# Mutating a minibinder against a Shinella response regulator

The target is a response regulator from Shinella, possibly a single domain of it.

Target sequence: MRKVLVVEDEVLIRLTLVDALHEAGFDVLDTGSAEHAIEIINAQTIHLLFTDIQLPGKLTGLDLAHRVFERFPDAGIIVASGRIQPMSTDLPPAAKFFSKPFGFDEIIACFKGMNRP

Starting binder sequence: MDDERLRRLAPRIFEEVAKRFGPEGPEDARAYFESVAERRIPADRRLIIRLEELVLRLYREDAARRRR

Backbone model:
């Protein structure tokens, strides 16, 4: 079962996305902070990352995406934003960007297509 | 989303919301839910309204339990 880390500070978005991913068959970890996300990334293997670009504190979701890519080069990465559209050069290789609003089905389908065994 | 999934989600959401706004903060929690419902977000607005109802019920039940 592939492990997804969901990083999203909006509680309703985060927990409803976590539920949708659980129903789709993923093992899901979630947090609202980039600092806690770094602790999770350092403590265990993750296969997939969903992160919002804007997060409270000093780190952004782009920082998390690059950290995940450095530690887990084969991990699938989705980055989302409502205000900032990153340039393709701001993202790690093969990362996907979704502008808000997005459908949970789109996120699930994207993850299912990533890092196939 | 069916009622079983709502019943699983509402306690988790209540725990997070109560941490943010405190156990005596149902008005702040209501304002949060209403601000989310006004935005175009991925979750169905009917789902958000139902979750609000359940979370506010949990606030009331928690307050009653603490006063016994």
């Amino acid at each position: 079962m592939r492990k997804v880390l969901v990083v999203e500070d909006e509680v309703l978005i985060r927990l409803t996305l976590v539920d949708a991913l659980h129903e789709a068959g993923f093992d899901v970890l979630d947090t609202g902070s980039a600092e806690h996300a770094i602790e999770i990334i350092n403590a265990q293997t993750i296969h997939l990352l969903f992160t919002d670009i804007q997060l409270p504190g000093k780190l952004t979701g782009l920082d998390l995406a690059h950290r995940v890519f450095e530690r887990f080069p084969d991990a699938g990465i989705i980055v989302a934003s409502g205000r900032i559209q990153p340039m393709s050069t701001d993202l790690p290789p093969a990362a996907k960007f979704f502008s808000k609003p997005f459908g949970f089905d789109e996120i699930i389908a994207c993850f299912k297509g990533m890092n196939r065994p | 989303m069916d009622d079983e999934r709502l019943r699983r989600l509402a306690p988790r959401i209540f725990e997070e919301v109560a941490k943010r706004f405190g156990p005596e903060g149902p008005e702040d929690a209501r304002a949060y839910f209403e601000s989310v419902a006004e935005r175009r977000i991925p979750a169905d607005r009917r789902l958000i309204i139902r979750l609000e109802e359940l979370v506010l019920r949990l606030y009331r039940e928690d307050a009653a339990r603490r006063r016994r």

All structures and binding effects described here are computed, not measured.

## Candidate 1

Mutating the binder's isoleucine 13 to valine, in helix 1, is predicted to be beneficial. Isoleucine packs against target Leu12 and Leu15, while the shorter valine keeps only Leu15. Binder Tyr32 also adjusts, gaining packing on target Glu10 and losing a hydrogen bond to the backbone of target Val11. These contacts do not clearly explain the gain. Val13 is carried forward.

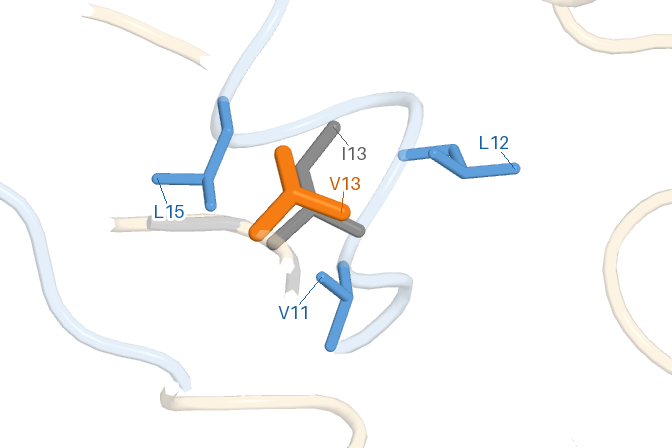
Isoleucine 13 to valine, with the old side chain in gray, the new one in orange, and target Val11, Leu12 and Leu15 in blue. The close-ups each come from a single predicted structure, whose polar contacts are dashed; the text follows the consensus of the predictions, so the two can differ.

## Candidate 2

Leucine 9 to alanine, arginine 12 to lysine, phenylalanine 33 to tyrosine and isoleucine 48 to valine are together predicted to be strongly deleterious. No reliable binding mode emerges. In the best design so far, binder Leu9 and Arg12 in helix 1 both rest on target Leu15, and Arg12 forms a salt bridge with target Asp30. Binder Phe33 in helix 2 covers target Leu12, which Ile48 in helix 3 only grazes. Weakening this nonpolar cover could explain the loss, but no single mutation can be blamed.

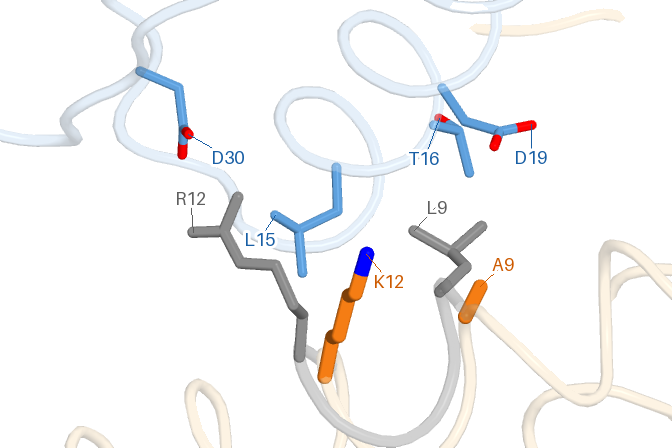
Arginine 12 to lysine and leucine 9 to alanine, with target Leu15, Thr16, Asp19 and Asp30.

## Candidate 3

Glutamate 16 to aspartate, in helix 1, is expected to reduce affinity sharply. The glutamate packs on target Val11 and pairs with target Arg14, whereas the mutant cannot be placed with confidence. Aspartate keeps the charge but is shorter and less favorable in a helix, so reach or helix stability may be at fault. Glu16 stays.

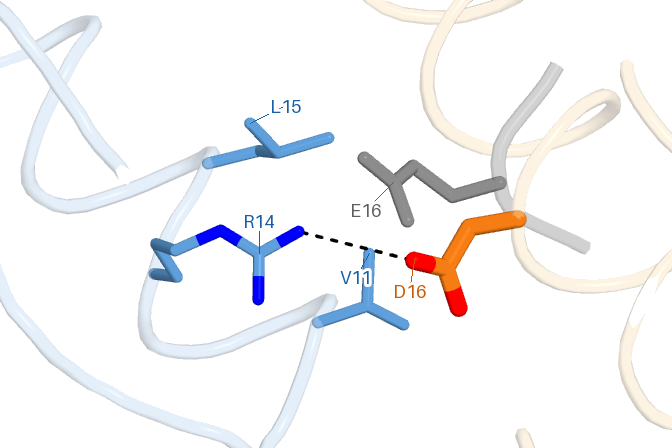
Glutamate 16 to aspartate, with target Val11, Arg14 and Leu15.

## Candidate 4

This candidate combines arginine 12 to alanine, valine 13 to isoleucine, arginine 40 to serine and isoleucine 41 to proline, and is predicted to bind much worse. Binder Ala12 loses the salt bridge to target Asp30 and hardly reaches Leu15, while Ile13 regains target Leu12. In the binder's loop between helices 2 and 3, Ser40 brushes target Pro101, and Pro41 trades target Ile13 for Pro101 and Phe102. The binder shifts, and its Glu16 parts from target Arg14. Lost helix 1 salt bridges may contribute, though the mutations cannot be separated. All are dropped.

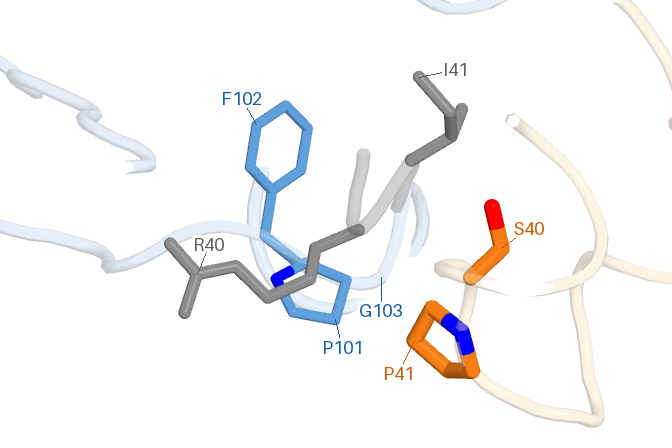
Isoleucine 41 to proline and arginine 40 to serine, with target Pro101, Phe102 and Gly103 and the old binder overlaid on the new pose.

## Candidate 5

With phenylalanine 33 to leucine, in helix 2, the binder is predicted to bind more weakly. Leucine still touches target Leu12, but neighboring binder Tyr32 loses both its packing and its hydrogen bond there. Binder Val36 and Arg40 gain contact with target Ile13, although Arg40 also approaches the like-charged target Lys100. The larger ring may help hold Tyr32 in place, and Phe33 is retained.

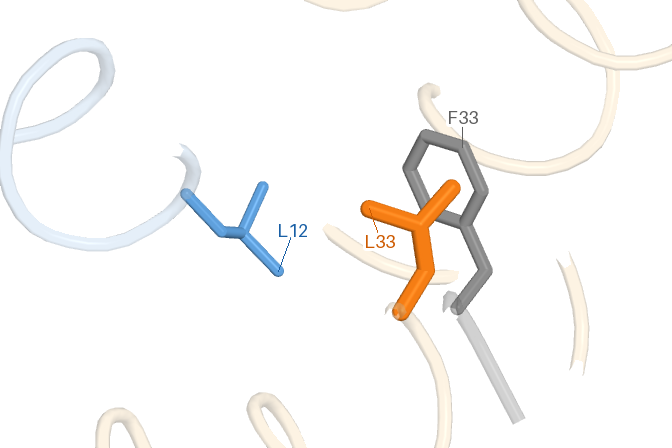
Phenylalanine 33 to leucine, with target Leu12.

## Candidate 6

Alanine 43 to lysine, in helix 3, is expected to enhance affinity. Alanine packs on target Thr16, whereas the long, positive lysine reaches target Asp105 to form a salt bridge. Binder Val36 and Arg40 settle on target Ile13, and Arg40 hydrogen bonds to the backbone of target Phe102. These gains appear to outweigh the losses, which include the salt bridge between binder Glu16 and target Arg14. This becomes the best design so far.

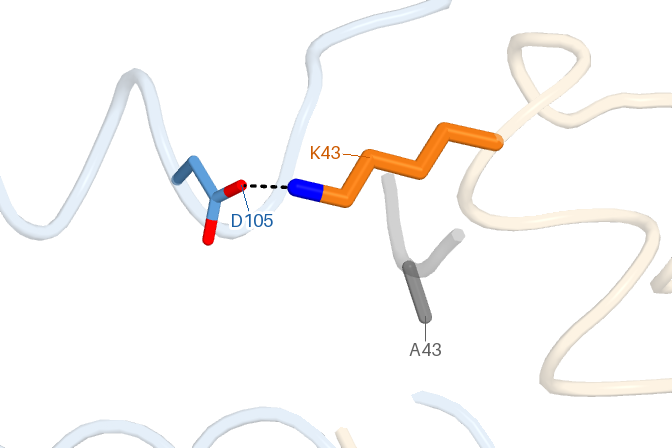
Alanine 43 to lysine, with target Asp105 and the old binder overlaid on the new pose.

## Candidate 7

The loop mutation isoleucine 41 to proline is predicted to be harmful. Isoleucine lies against target Pro101 and Gly103, and proline against Phe102 and Gly103. Binder Arg20 even gains a salt bridge to target Glu10, so the contacts offer little explanation. Proline's rigid backbone may suit this loop poorly, and Ile41 remains.

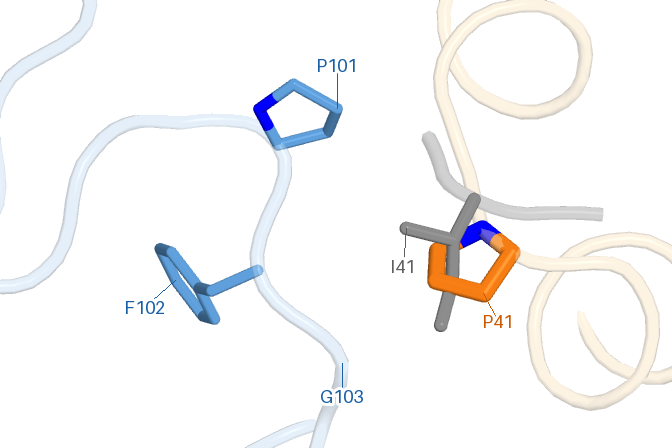
Isoleucine 41 to proline, with target Pro101, Phe102 and Gly103.

## Candidate 8

Together, arginine 5 to phenylalanine, arginine 8 to serine, isoleucine 48 to leucine and leucine 51 to phenylalanine are predicted to be neutral. Binder helix 1 gives up its salt bridges to target Asp19 and Glu23. Phe5 instead packs on target Val18, Asp19 and His22, while Ser8 has no lasting contact. In binder helix 3, positions 48 and 51 go from grazing target Leu12 and Thr16 to packing on them, and the pose shifts. Added packing may offset the lost charge pairs. The best design so far is unchanged.

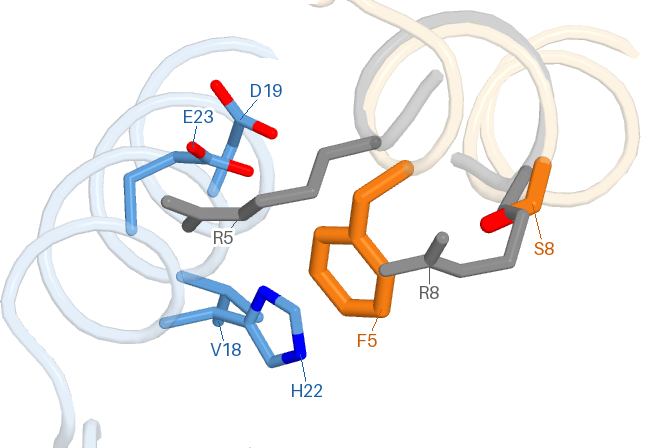
Arginine 5 to phenylalanine and arginine 8 to serine, with target Val18, Asp19, His22 and Glu23 and the old binder overlaid on the new pose.

## Candidate 9

Methionine 1 to isoleucine, glutamate 16 to aspartate, isoleucine 41 to glutamine and leucine 51 to lysine are expected to reduce affinity greatly. The binder moves, and its first residue loses a faint contact with the target. New polar contacts do form: binder Asp16 with target Arg14, Gln41 with the backbone of target Pro101, and Lys51 with target Asp19. However, binder position 16 no longer packs on target Val11, and Tyr32 leaves target Leu12. The polar gains seem not to compensate, and the set is discarded.

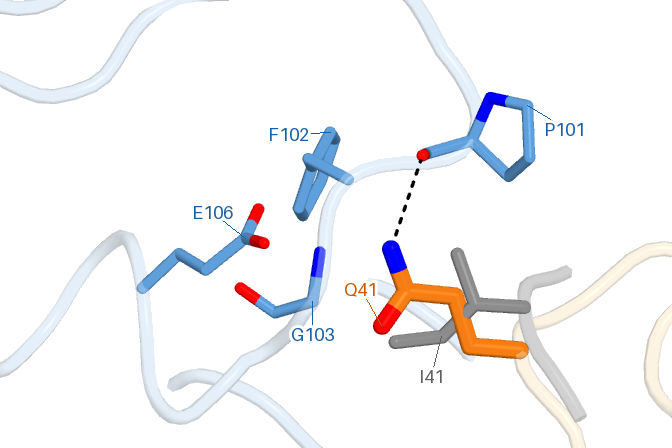
Isoleucine 41 to glutamine, with target Pro101, Phe102, Gly103 and Glu106.

## Candidate 10

Changing tyrosine 32 to leucine, in helix 2, is predicted to be highly deleterious. The tyrosine spreads across target Glu10, Val11 and Leu12, while leucine makes no persistent contact. Binder Arg40 also loses its hydrogen bond to target Phe102. The broad ring probably covers this surface better than a smaller branched side chain can, and Tyr32 is kept.

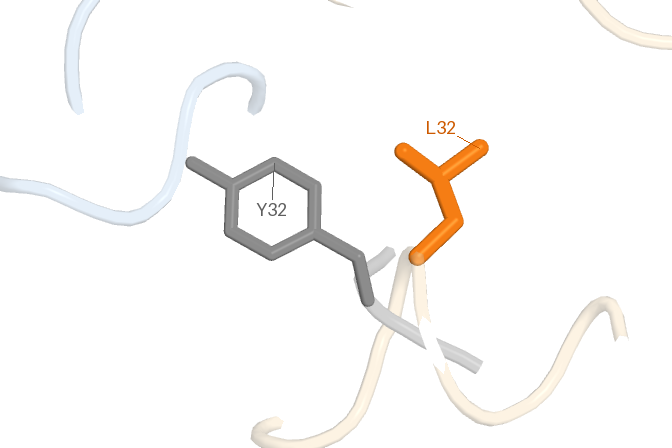
Tyrosine 32 to leucine, with the old binder overlaid on the new pose and no target residue close enough to draw.

## Candidate 11

A binder with serine 35 to threonine, arginine 40 to glutamine, aspartate 44 to glutamine and isoleucine 49 to leucine is predicted to bind more tightly. Binder positions 35 and 49 make no steady target contact before or after. In the loop, Gln40 keeps target Ile13 but gives up arginine's contacts with Phe102 and Phe104. In binder helix 3, Asp44 already hydrogen bonds to the backbone of target Phe104, and Gln44 adds the backbone of Phe102 and packing on Gly103.

Glutamine's amide can both donate and accept hydrogen bonds, which may suit this exposed backbone, but no mutation is tested alone. All four are carried forward.

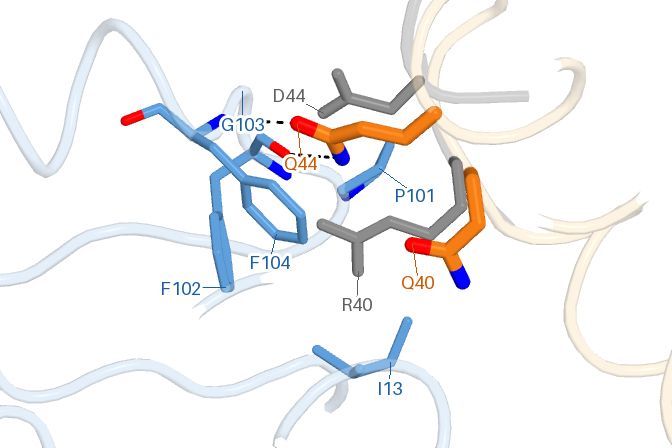
Aspartate 44 to glutamine and arginine 40 to glutamine, with target Ile13, Pro101, Phe102, Gly103 and Phe104.

## Candidate 12

Arginine 39 to glutamine, in helix 2, is predicted to be deleterious. Either side chain only skims target Pro101, so the effect may be indirect. Binder Ile41 loses target Pro101 and Gly103, and binder Lys43 loses its salt bridge with target Asp105. New polar contacts elsewhere apparently fail to make up for this. Arg39 stays.

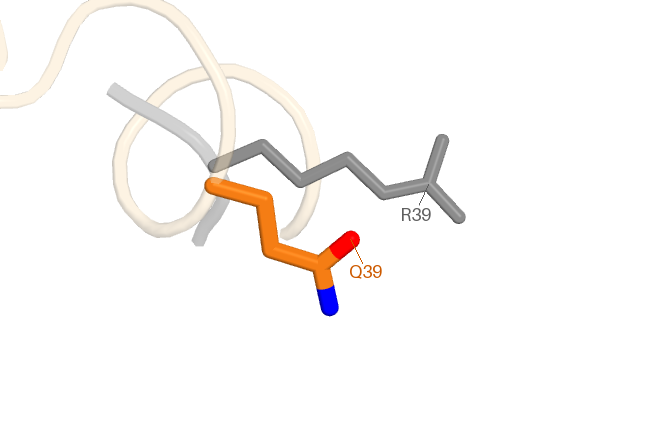
Arginine 39 to glutamine, with no target residue close enough to draw.

## Candidate 13

Mutating valine 13 to isoleucine is predicted to be harmless, though no better. This helix 1 residue again touches target Leu12 as well as Leu15. Valine's earlier advantage thus seems to depend on the surrounding sequence. The best design so far keeps Val13.

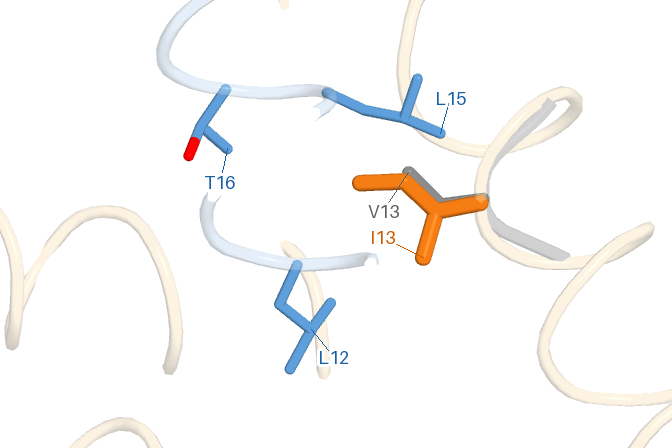
Valine 13 to isoleucine, with target Leu12, Leu15 and Thr16.

## Candidate 14

Arginine 8 to tyrosine, glutamate 16 to leucine, phenylalanine 33 to methionine and glutamine 44 to methionine give a candidate predicted to bind far more weakly. It has no dependable docked structure. Binder Arg8 only brushes target Glu23 beforehand, but Glu16 packs on target Val11, Phe33 covers target Leu12, and Gln44 hydrogen bonds to the target backbone. Methionine supplies neither a ring nor an amide, which may matter, although individual effects are unresolved. None is kept.

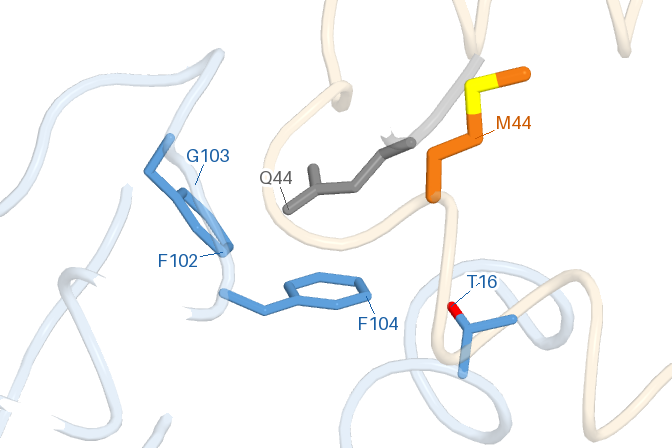
Glutamine 44 to methionine, overlaid on the earlier design's pose, with target Thr16, Phe102, Gly103 and Phe104.

## Candidate 15

Tyrosine 32 to leucine, now made in the updated binder, is expected to reduce affinity. Here leucine does pack on target Glu10 and Leu12, but it misses Val11 and cannot make tyrosine's hydrogen bond to Glu10. Binder Lys43 also separates from target Asp105. The remaining packing may explain why the penalty is milder than in candidate 10. Tyr32 remains.

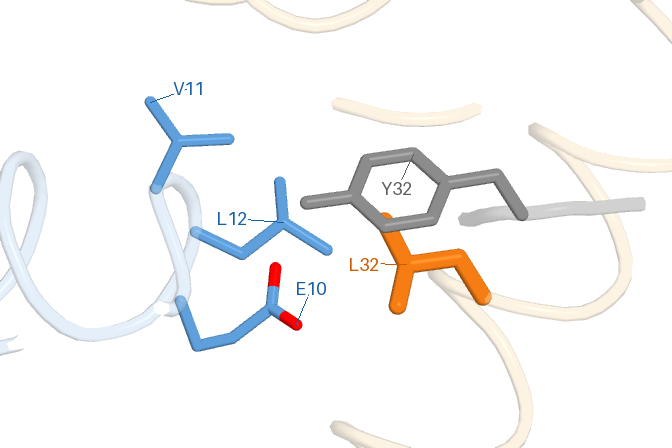
Tyrosine 32 to leucine, with target Glu10, Val11 and Leu12.

## Candidate 16

With tyrosine 32 to arginine, the binder is predicted to bind worse. Arginine forms a salt bridge with target Glu10 but abandons Val11 and Leu12, and binder Ile41 loses target Pro101 and Gly103. Taken with the leucine results, this suggests that the site favors tyrosine's combination of a broad ring and a polar tip. The mutation is dropped.

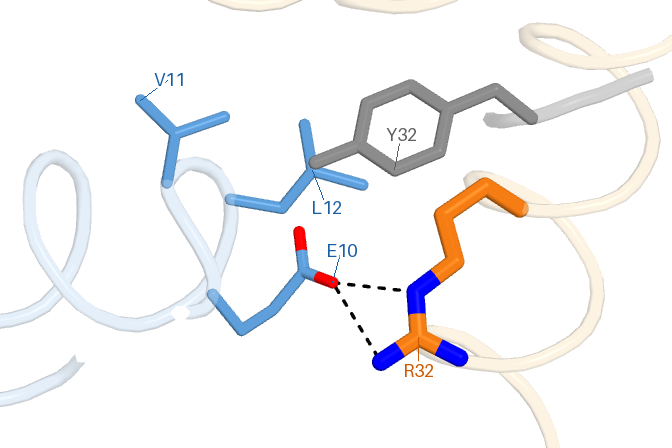
Tyrosine 32 to arginine, with target Glu10, Val11 and Leu12.

## Candidate 17

Arginine 20 to lysine, in helix 1, is predicted to be neutral. Neither residue contacts the target consistently, and the positive charge is preserved, so little change is unsurprising. Arg20 is retained.

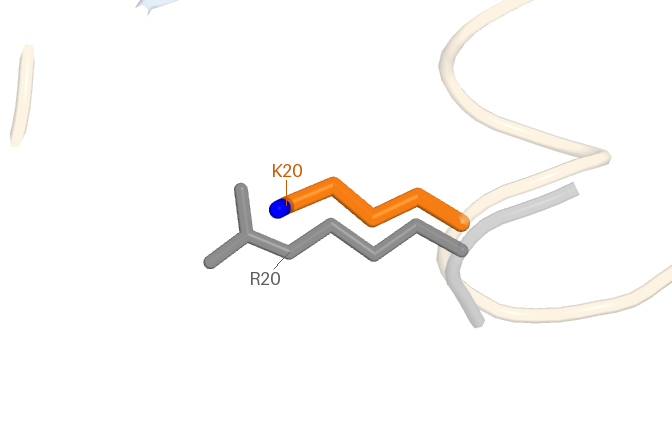
Arginine 20 to lysine, with no target residue close enough to draw.

## What the predictions favor

The best design overall is candidate 11, which has a confidently modelled interface and is predicted to bind much better than the starting binder. It carries Val13, Thr35, Gln40, Lys43, Gln44 and Leu49.

Final binder sequence: MDDERLRRLAPRVFEEVAKRFGPEGPEDARAYFETVAERQIPKQRRLILRLEELVLRLYREDAARRRR

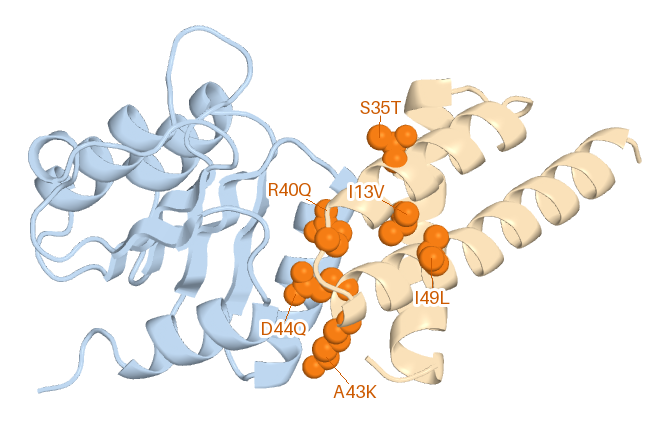
The final complex, with the target in pale blue, the binder in pale orange, and side chains that differ from the start as orange spheres.

The predictions favor nonpolar cover over the target helix bearing Val11, Leu12, Ile13, Leu15 and Thr16. Binder Leu9, Val13, Val36 and Leu47 supply aliphatic packing, with isoleucine also tolerated at position 13. Aromatic Tyr32 and Phe33 lie on target Leu12, and the long side chain of binder Glu16 rests on target Val11.

Around this patch, the models pair positive binder residues with target acids: Arg5 with Asp19 and Glu23, Arg12 with Asp30, and Lys43 with Asp105. Of these, only Lys43 is supported by a single mutation, and Arg5 can be replaced in a set that adds packing. Along target residues 101 to 104, the favored design uses binder Ile41 for packing and Gln44 for backbone hydrogen bonds.

The predictions argue against replacing either aromatic residue with leucine, trading Tyr32 for a salt bridge, shortening Glu16 to aspartate, or putting proline at binder position 41. They also disfavor glutamine in place of binder Arg39, even though that residue scarcely meets the target.